# Reading the interface between a minibinder and a phosphotransferase IIB protein

The target is a putative phosphotransferase enzyme IIB component from the Terrabacteria group: MIVLARVDDRLIHGLVAVAWTSHLAPETILVANDAVANDEMKKNVMKLAKPAGVKLFIKTRDAAAKALNNPINDGKRIFLVTETVEDAAYVHGLLVHPFDTLNIGTAGIKKRPGEEYITTIPQVYMTKRDFEFAEQLHGAGVEVFCQANPTLERLEYSGIEKLF

The starting design is a minibinder of 81 residues: GEDDEEVTEEDMFSIIRHYEKKYPDNPDMQEVLRLLKEAPPEIMKKHLKILVEIIDEFGDDEEKLNAALRILAIMIKKAMQ

In silico complex, binder last:
């Protein structure tokens, strides 16, 4: 069972990872990211950042979806992490039993030149393309919200939508 | 796919070598990395985690990066006493 899907453009880092794993009590963190899954150095750094008492798996987006669709994993509490809203939507589209909640926690920190970024909450800077994928997920029944830390106020989809 | 992954001592040395190559001309970084290589595994793991966070937070601001690296070097030296 996917207990939360979260977008974080740094995937797993520091106190943010500790706060969310404490809040969710997952058995497993599953990082779905093609670049990291194919880079041993990036995997090693991420393994170092792993919160204590939680299993970590780092997979490509396709391999992550395959693992999530495997019935052997249905009873596991899984915290799914992607780098972008697009990656979350990609994985969502491959799932037999898709997640129904998406947290957008950190986005657009390293901005691409020439793109317009809209601040939704501190540390979450979304492009129109990010919103289009969030809108797609919302239309598919996913509860989409921005929240950096479990103790902070959420910005619900209705609030995100007004900015675009 | 990949199993549950605890960082090994070999993994930690791999990370250290990566940063040695990435920051070859930064004496504050080289001092931290030297201290980490000499540290017992538990001290190495704890302070390598802190180093990764420092680089993530301050990697684009050399002045802040170097100040944080000097503090980290002091922390490692104290932990090894």
């Amino acid at each position: 069972m996917i207990v939360l899907a979260r977008v974080d453009d740094r995937l797993i880092h520091g106190l943010v990872a500790v706060a969310w794993t404490s809040h969710l009590a997952p058995e497993t963190i599953l990082v779905a990211n093609d670049a990291v899954a194919n880079d041993e150095m990036k995997k090693n750094v991420m393994k170092l950042a792993k919160p204590a008492g939680v299993k970590l798996f780092i997979k490509t987006r396709d391999a992550a979806a395959k693992a999530l669709n495997n019935p052997i994993n249905d009873g596991k509490r899984i915290f799914l992490v992607t780098e972008t809203v697009e990656d979350a939507a990609y994985v969502h589209g491959l799932l037999v039993h898709p997640f129904d909640t998406l947290n957008i926690g950190t986005a657009g920190i390293k901005k691409r030149p020439g793109e317009e970024y809209i601040t939704t909450i501190p540390q979450v800077y979304m492009t129109k393309r990010d919103f289009e994928f969030a809108e797609q997920l919302h239309g598919a029944g996913v509860e989409v919200f921005c929240q950096a830390n479990p103790t902070l106020e959420r910005l619900e989809y209705s609030g995100i939508e007004k900015l675009f | 796919g990949e199993d549950d992954e605890e960082v090994t001592e070999e993994d930690m040395f791999s990370i250290i070598r990566h940063y040695e190559k990435k920051y070859p001309d930064n004496p504050d970084m080289q001092e931290v990395l030297r201290l980490l290589k000499e540290a017992p595994p538990e001290i190495m793991k704890k302070h390598l985690k802190i180093l990764v966070e420092i680089i993530d937070e301050f990697g684009d601001d050399e002045e802040k990066l170097n100040a944080a690296l000097r503090i980290l070097a002091i922390m490692i030296k104290k932990a090894m006493q």

The site centres on a target helix bearing Met41, Asn44, Val45, Lys47 and Leu48, with Lys50, Arg10 and the strand around Leu56 nearby. The binder meets it with its N-terminal loop and its first and third helices. Every structure and outcome here is a computed estimate, presumably sensible but not measured. Each mutant is built on and compared with the best design so far, called the reference.

## The N-terminal loop and its neighbours

What does isoleucine in place of the binder's Val7 do? It is predicted to be beneficial, and this mutant becomes the reference. Valine rests against target Leu48, while isoleucine, one carbon larger, also reaches Lys47, plausibly covering the hydrocarbon stem of that lysine. Elsewhere, binder Glu5 and Ser14 gain contacts, and Val52 loosens against target Val45.

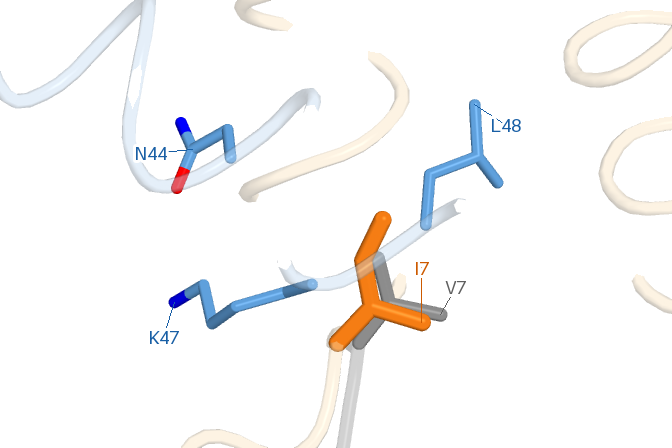
Isoleucine (orange) in place of binder Val7 (gray), with target Asn44, Lys47 and Leu48 (blue). In every panel, a dashed line is a polar contact in that particular model; the description keeps to bonds found in a majority of the models.

How about proline in place of binder Glu2 and phenylalanine in place of Glu5? The pair ranks worse. Glu5 forms a salt bridge with target Lys43, lies against Lys47, Leu56 and Ile58, and shares a backbone hydrogen bond with Leu56. Phenylalanine keeps only the Lys47 contact, and proline gives up a faint touch on target Phe57, suggesting that the loop slips off the strand.

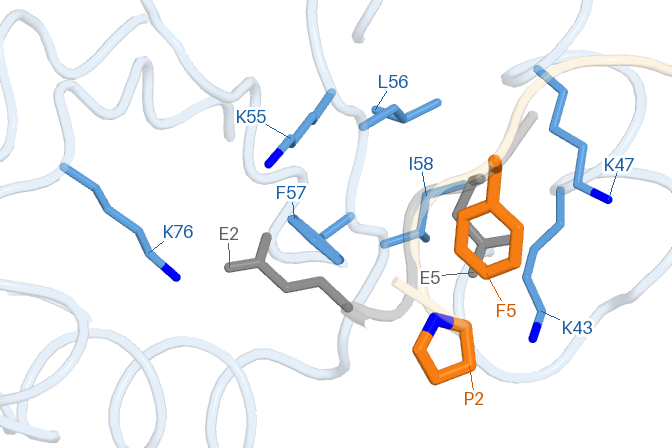
Phenylalanine and proline in place of binder Glu5 and Glu2, with target Lys43, Lys47, Leu56, Phe57 and Ile58.

And proline in place of binder Glu2, leucine in place of Glu5 and valine in place of Ile7? The combination is predicted to be neutral, so the reference stays. Leucine loses the salt bridge but retains target Lys47, Ile58 and the Leu56 backbone bond, while valine here touches both Lys47 and Leu48. Backbone pairing may matter more than charge at position 5.

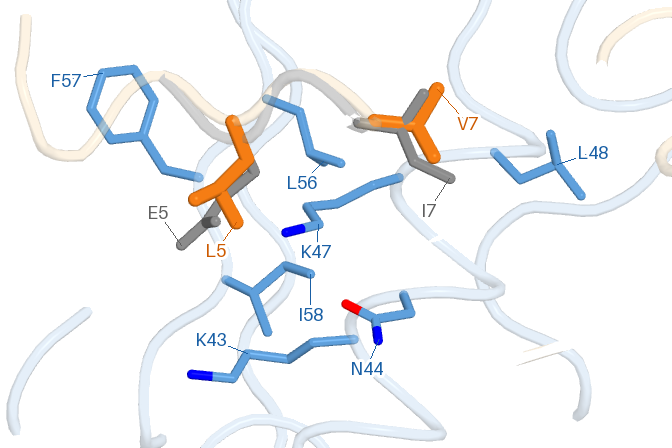
Leucine and valine in place of binder Glu5 and Ile7, with target Lys47, Leu48, Leu56 and Ile58.

What follows from glycine in place of binder Glu5 and glutamate in place of Asp11? The modelled interaction gets stronger, and both mutations enter the reference. Glycine only grazes the target, but binder Asp4 now pairs its backbone with target Leu56, perhaps because the loop bends more freely. In the first helix, Glu11 preserves aspartate's contact with target Asn44 and its salt bridge to Lys47.

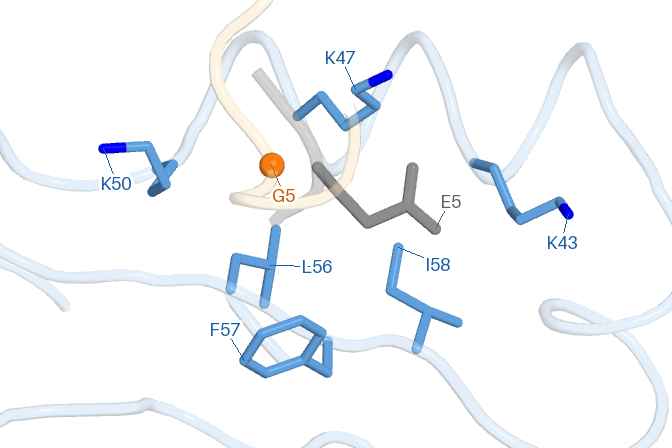
Glycine in place of binder Glu5, with target Lys43, Lys47, Lys50 and Leu56.

## The third helix and its surroundings

Suppose the binder has leucine in place of Tyr19, phenylalanine in place of Lys49 and glutamine in place of Asp56? It ranks about the same, and nothing is kept. Phe49 extends from target Leu48 to Ala49, while Leu19 loses marginal contacts. The salt bridge from position 56 to target Arg10 becomes a hydrogen bond, but binder Glu53 now bridges to that arginine, so gains and losses may cancel.

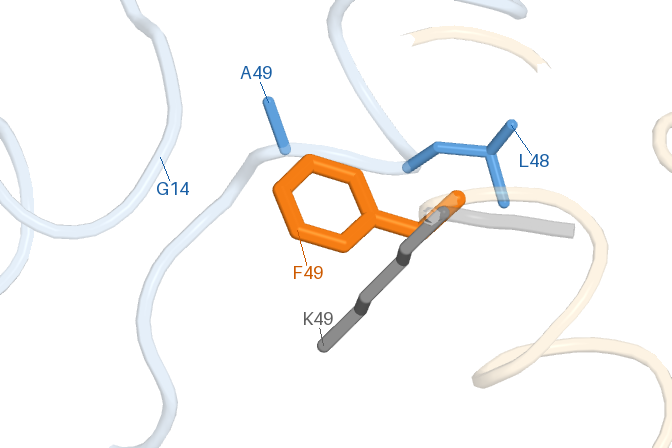
Phenylalanine in place of binder Lys49, with target Gly14, Leu48 and Ala49.

What of methionine in place of binder Leu48 and lysine in place of Asp56? This mutant is disfavored by the calculation. Methionine still meets the target's own Leu48, but lysine forfeits the salt bridge to target Arg10. Facing one positive charge with another is a plausible cause, though methionine may contribute.

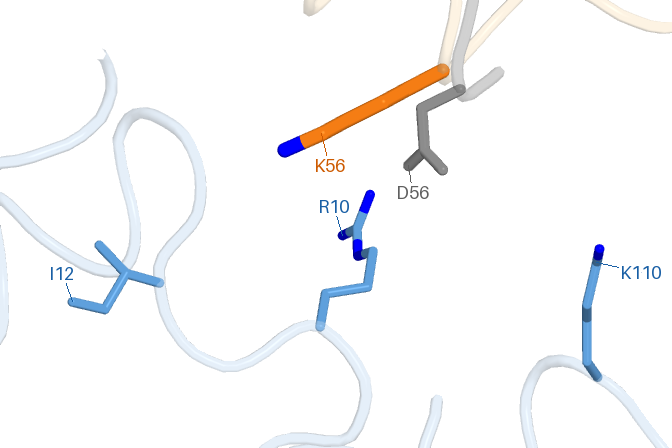
Lysine in place of binder Asp56, with target Arg10, Ile12 and Lys110.

## The loop and the first helix

How does the binder fare with glutamine in place of Glu6 and leucine in place of His18? The modelled interaction gets weaker. Leucine touches target Met41 as histidine does, whereas uncharged glutamine cannot maintain the salt bridge to target Lys50. That loss seems the likelier explanation.

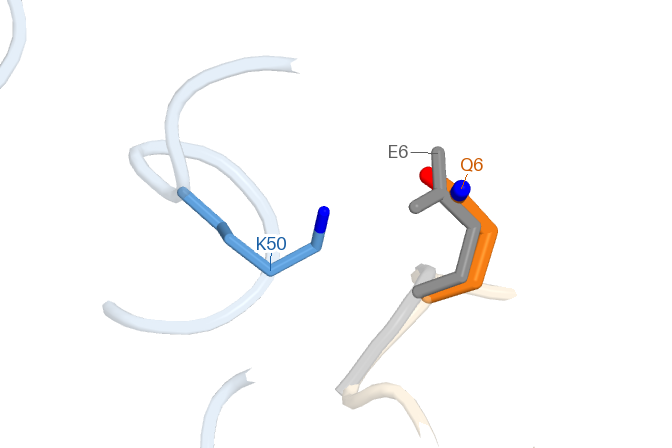
Glutamine in place of binder Glu6, with target Lys50.

What if glutamine in place of binder Glu6 comes with glutamate in place of Gly5 and methionine in place of His18? The result is inferior by the score. Methionine stays against target Met41 and Glu5 finds Lys55, but the Lys50 salt bridge and the Leu56 backbone bond disappear, probably leaving the loop less well anchored.

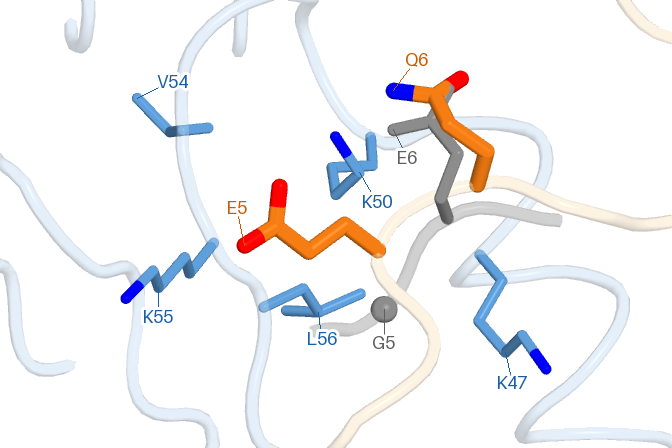
Glutamate and glutamine in place of binder Gly5 and Glu6, with target Lys50, Lys55 and Leu56.

Where do histidine in place of binder Ile7 and aspartate in place of Glu11 lead? The mutant ranks far worse. Its placement on the target is too uncertain for contacts to be read. Since earlier references accommodate Asp11, suspicion falls on the polar histidine ring, which replaces a hydrophobic contact with target Lys47 and Leu48.

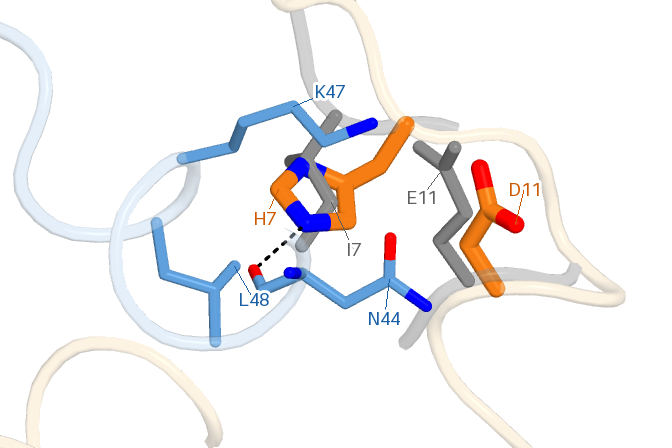
Histidine and aspartate in place of binder Ile7 and Glu11, with target Asn44, Lys47 and Leu48.

What does glutamate in place of binder Gly5 do alone? It is predicted to be deleterious, even though glutamate rests against target Lys47, which glycine hardly reaches. This isolates a preference for glycine in the current reference. The contacts do not explain it, but backbone flexibility might.

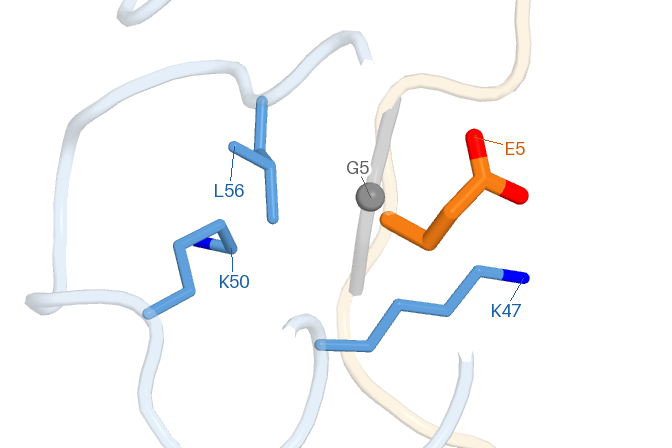
Glutamate in place of binder Gly5, with target Lys47, Lys50 and Leu56.

And asparagine in place of binder Asp4? The calculation is indifferent, and the reference stands. Asparagine adds contact with target Lys55 and keeps the bond to Leu56. Because that bond joins backbone atoms, it presumably has little need of a charged side chain.

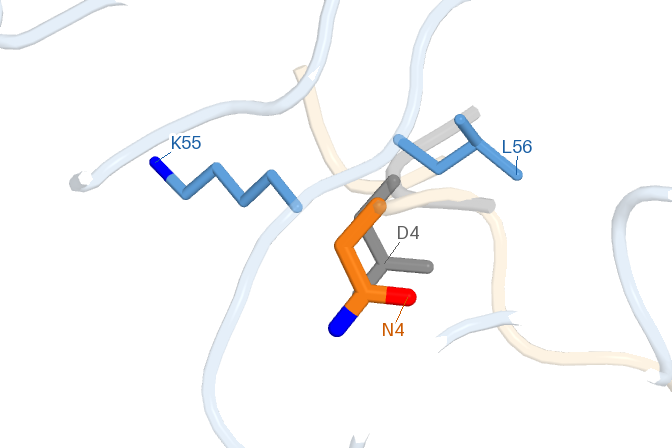
Asparagine in place of binder Asp4, with target Lys55 and Leu56.

What happens with valine in place of binder Asp4, methionine in place of Gly5 and tyrosine in place of Glu11? The set is strongly disfavored by the calculation, which finds no reliable arrangement for the complex. Tyrosine cannot supply the salt bridge to target Lys47, and the loop may stiffen, but these effects cannot be separated.

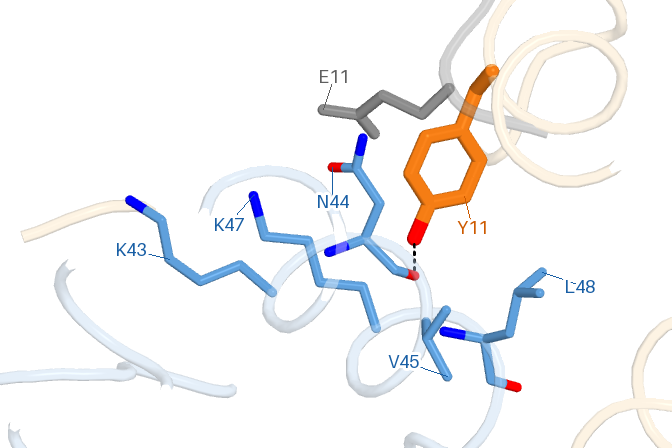
Tyrosine in place of binder Glu11, with target Asn44, Val45, Lys47 and Leu48.

## Around the target helix

How about isoleucine in place of binder Leu48 and serine in place of Glu53? The modelled interaction gets much weaker. The contacts say little: isoleucine still meets target Leu48, and serine loses only a slight touch on Gly14. Isoleucine branches close to the backbone and serine is a poorer helix former than glutamate, so either might disturb the third helix.

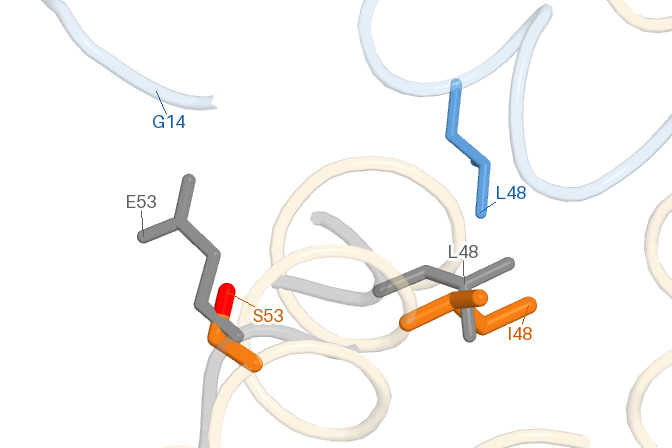
Isoleucine and serine in place of binder Leu48 and Glu53, with target Gly14 and Leu48.

What comes of valine in place of binder Glu11? It is predicted to be highly deleterious. Contact with target Asn44 survives, and binder Val52 settles against target Val45, but the Lys47 salt bridge is gone. With no other mutation involved, this points to a need for an acidic side chain here.

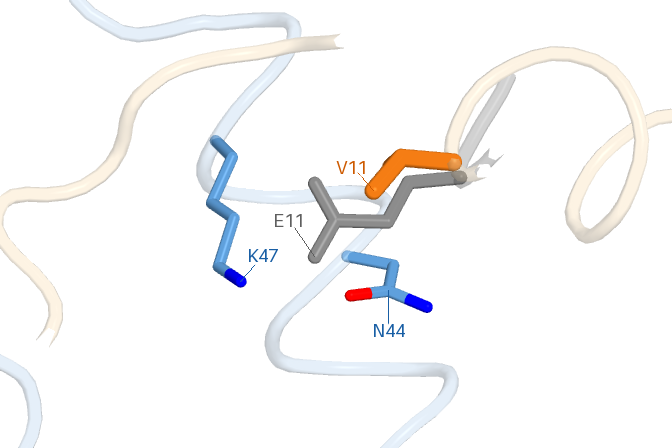
Valine in place of binder Glu11, with target Asn44 and Lys47.

Suppose the binder takes glutamate in place of His18, phenylalanine in place of Leu48 and serine in place of Val52? It ranks worse. Glu18 still touches target Met41, Phe48 and Ser52 lie against target Leu48, and hydrogen bonds appear elsewhere to target His13 and the Leu48 backbone. The contacts offer no clear cause, though polar groups may suit this hydrophobic surface poorly.

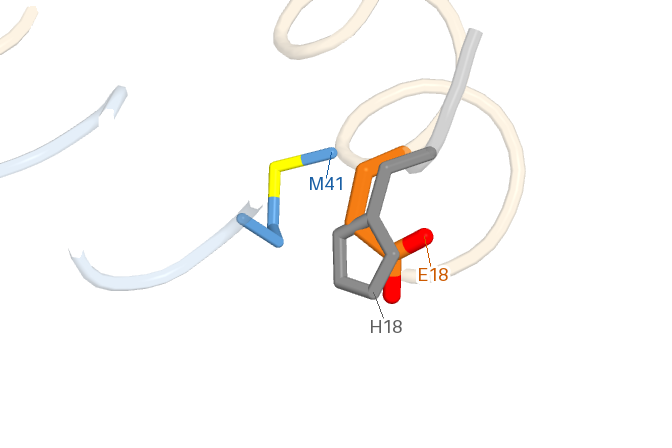
Glutamate in place of binder His18, with target Met41.

What about glycine in place of binder Asp4, arginine in place of Met44 and leucine in place of Lys49? This mutant is superior by the score and becomes the reference. Gly4 keeps the backbone bond to target Leu56, and position 44 has no stable contact before or after. Leu49 covers target Ala49 as well as Leu48, while binder Glu11 and Val52 gain packing against target Lys47 and Val45, respectively. Better hydrophobic coverage is a reasonable guess, but no single mutation can take the credit.

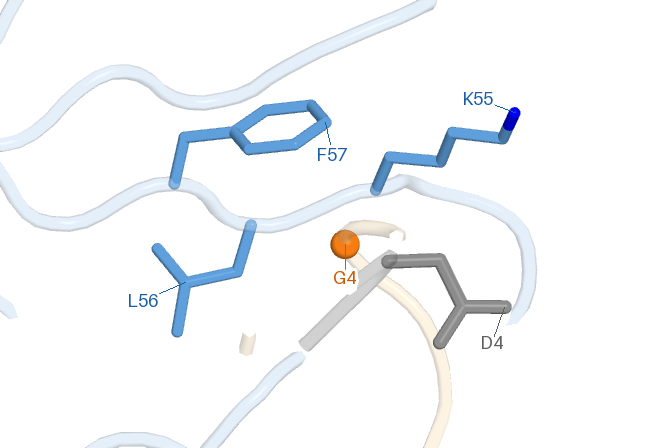
Glycine in place of binder Asp4, with target Lys55, Leu56 and Phe57.

What does methionine in place of binder Glu53 bring? It is predicted to be neutral and is not kept. Glutamate merely brushes target Gly14 and methionine finds no lasting partner, suggesting a peripheral position.

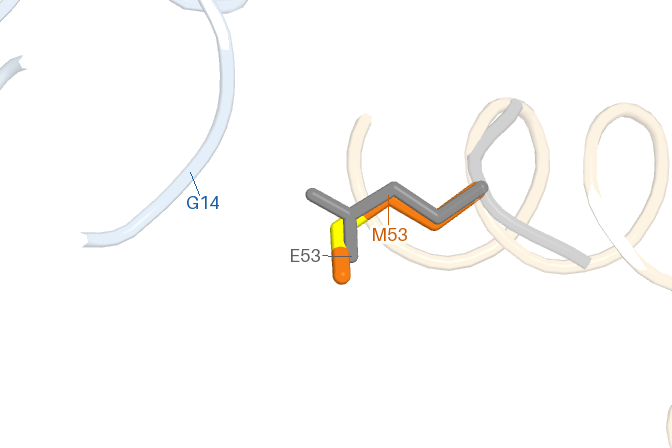
Methionine in place of binder Glu53, with target Gly14.

## The interface as a whole

The best design carries Gly4, Gly5, Ile7, Glu11, Arg44 and Leu49. It ranks far better than the start, and its interface is confidently predicted.

Its sequence is: GEDGGEITEEEMFSIIRHYEKKYPDNPDMQEVLRLLKEAPPEIRKKHLLILVEIIDEFGDDEEKLNAALRILAIMIKKAMQ

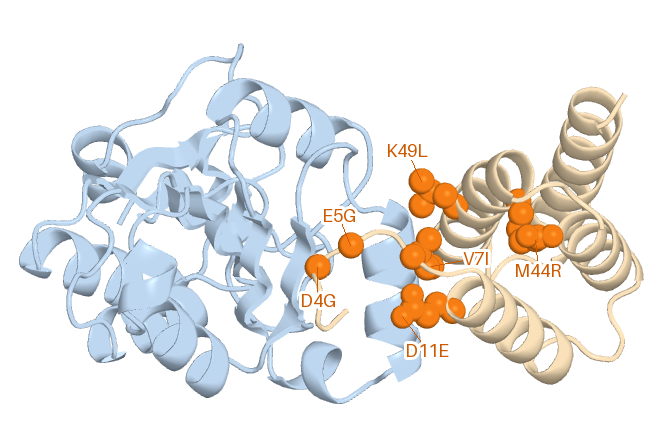
The whole final complex, with the target pale blue, the binder pale orange and side chains that differ from the start as orange spheres.

So what does this target want? The predictions favor acidic binder residues facing its lysines: most clearly Glu11 opposite Lys47, and probably Glu6 opposite Lys50. In the binder's loop, they favor hydrophobic Ile7 against target Lys47 and Leu48, glycine at position 5, and a backbone bond from position 4 to target Leu56, which aspartate, asparagine and glycine all provide.

Along the target helix, the favored surface is largely hydrophobic. Binder Ile15, His18 and Val52 cover target Met41 and Val45, while binder Leu48 and Leu49 cover target Leu48 and Ala49.

The predictions argue most directly against valine at binder position 11 and glutamate at position 5. On the less certain evidence of combined mutations, they also discourage histidine at 7, lysine at 56, removing the charge at 6, and replacing the binder's His18 or Leu48.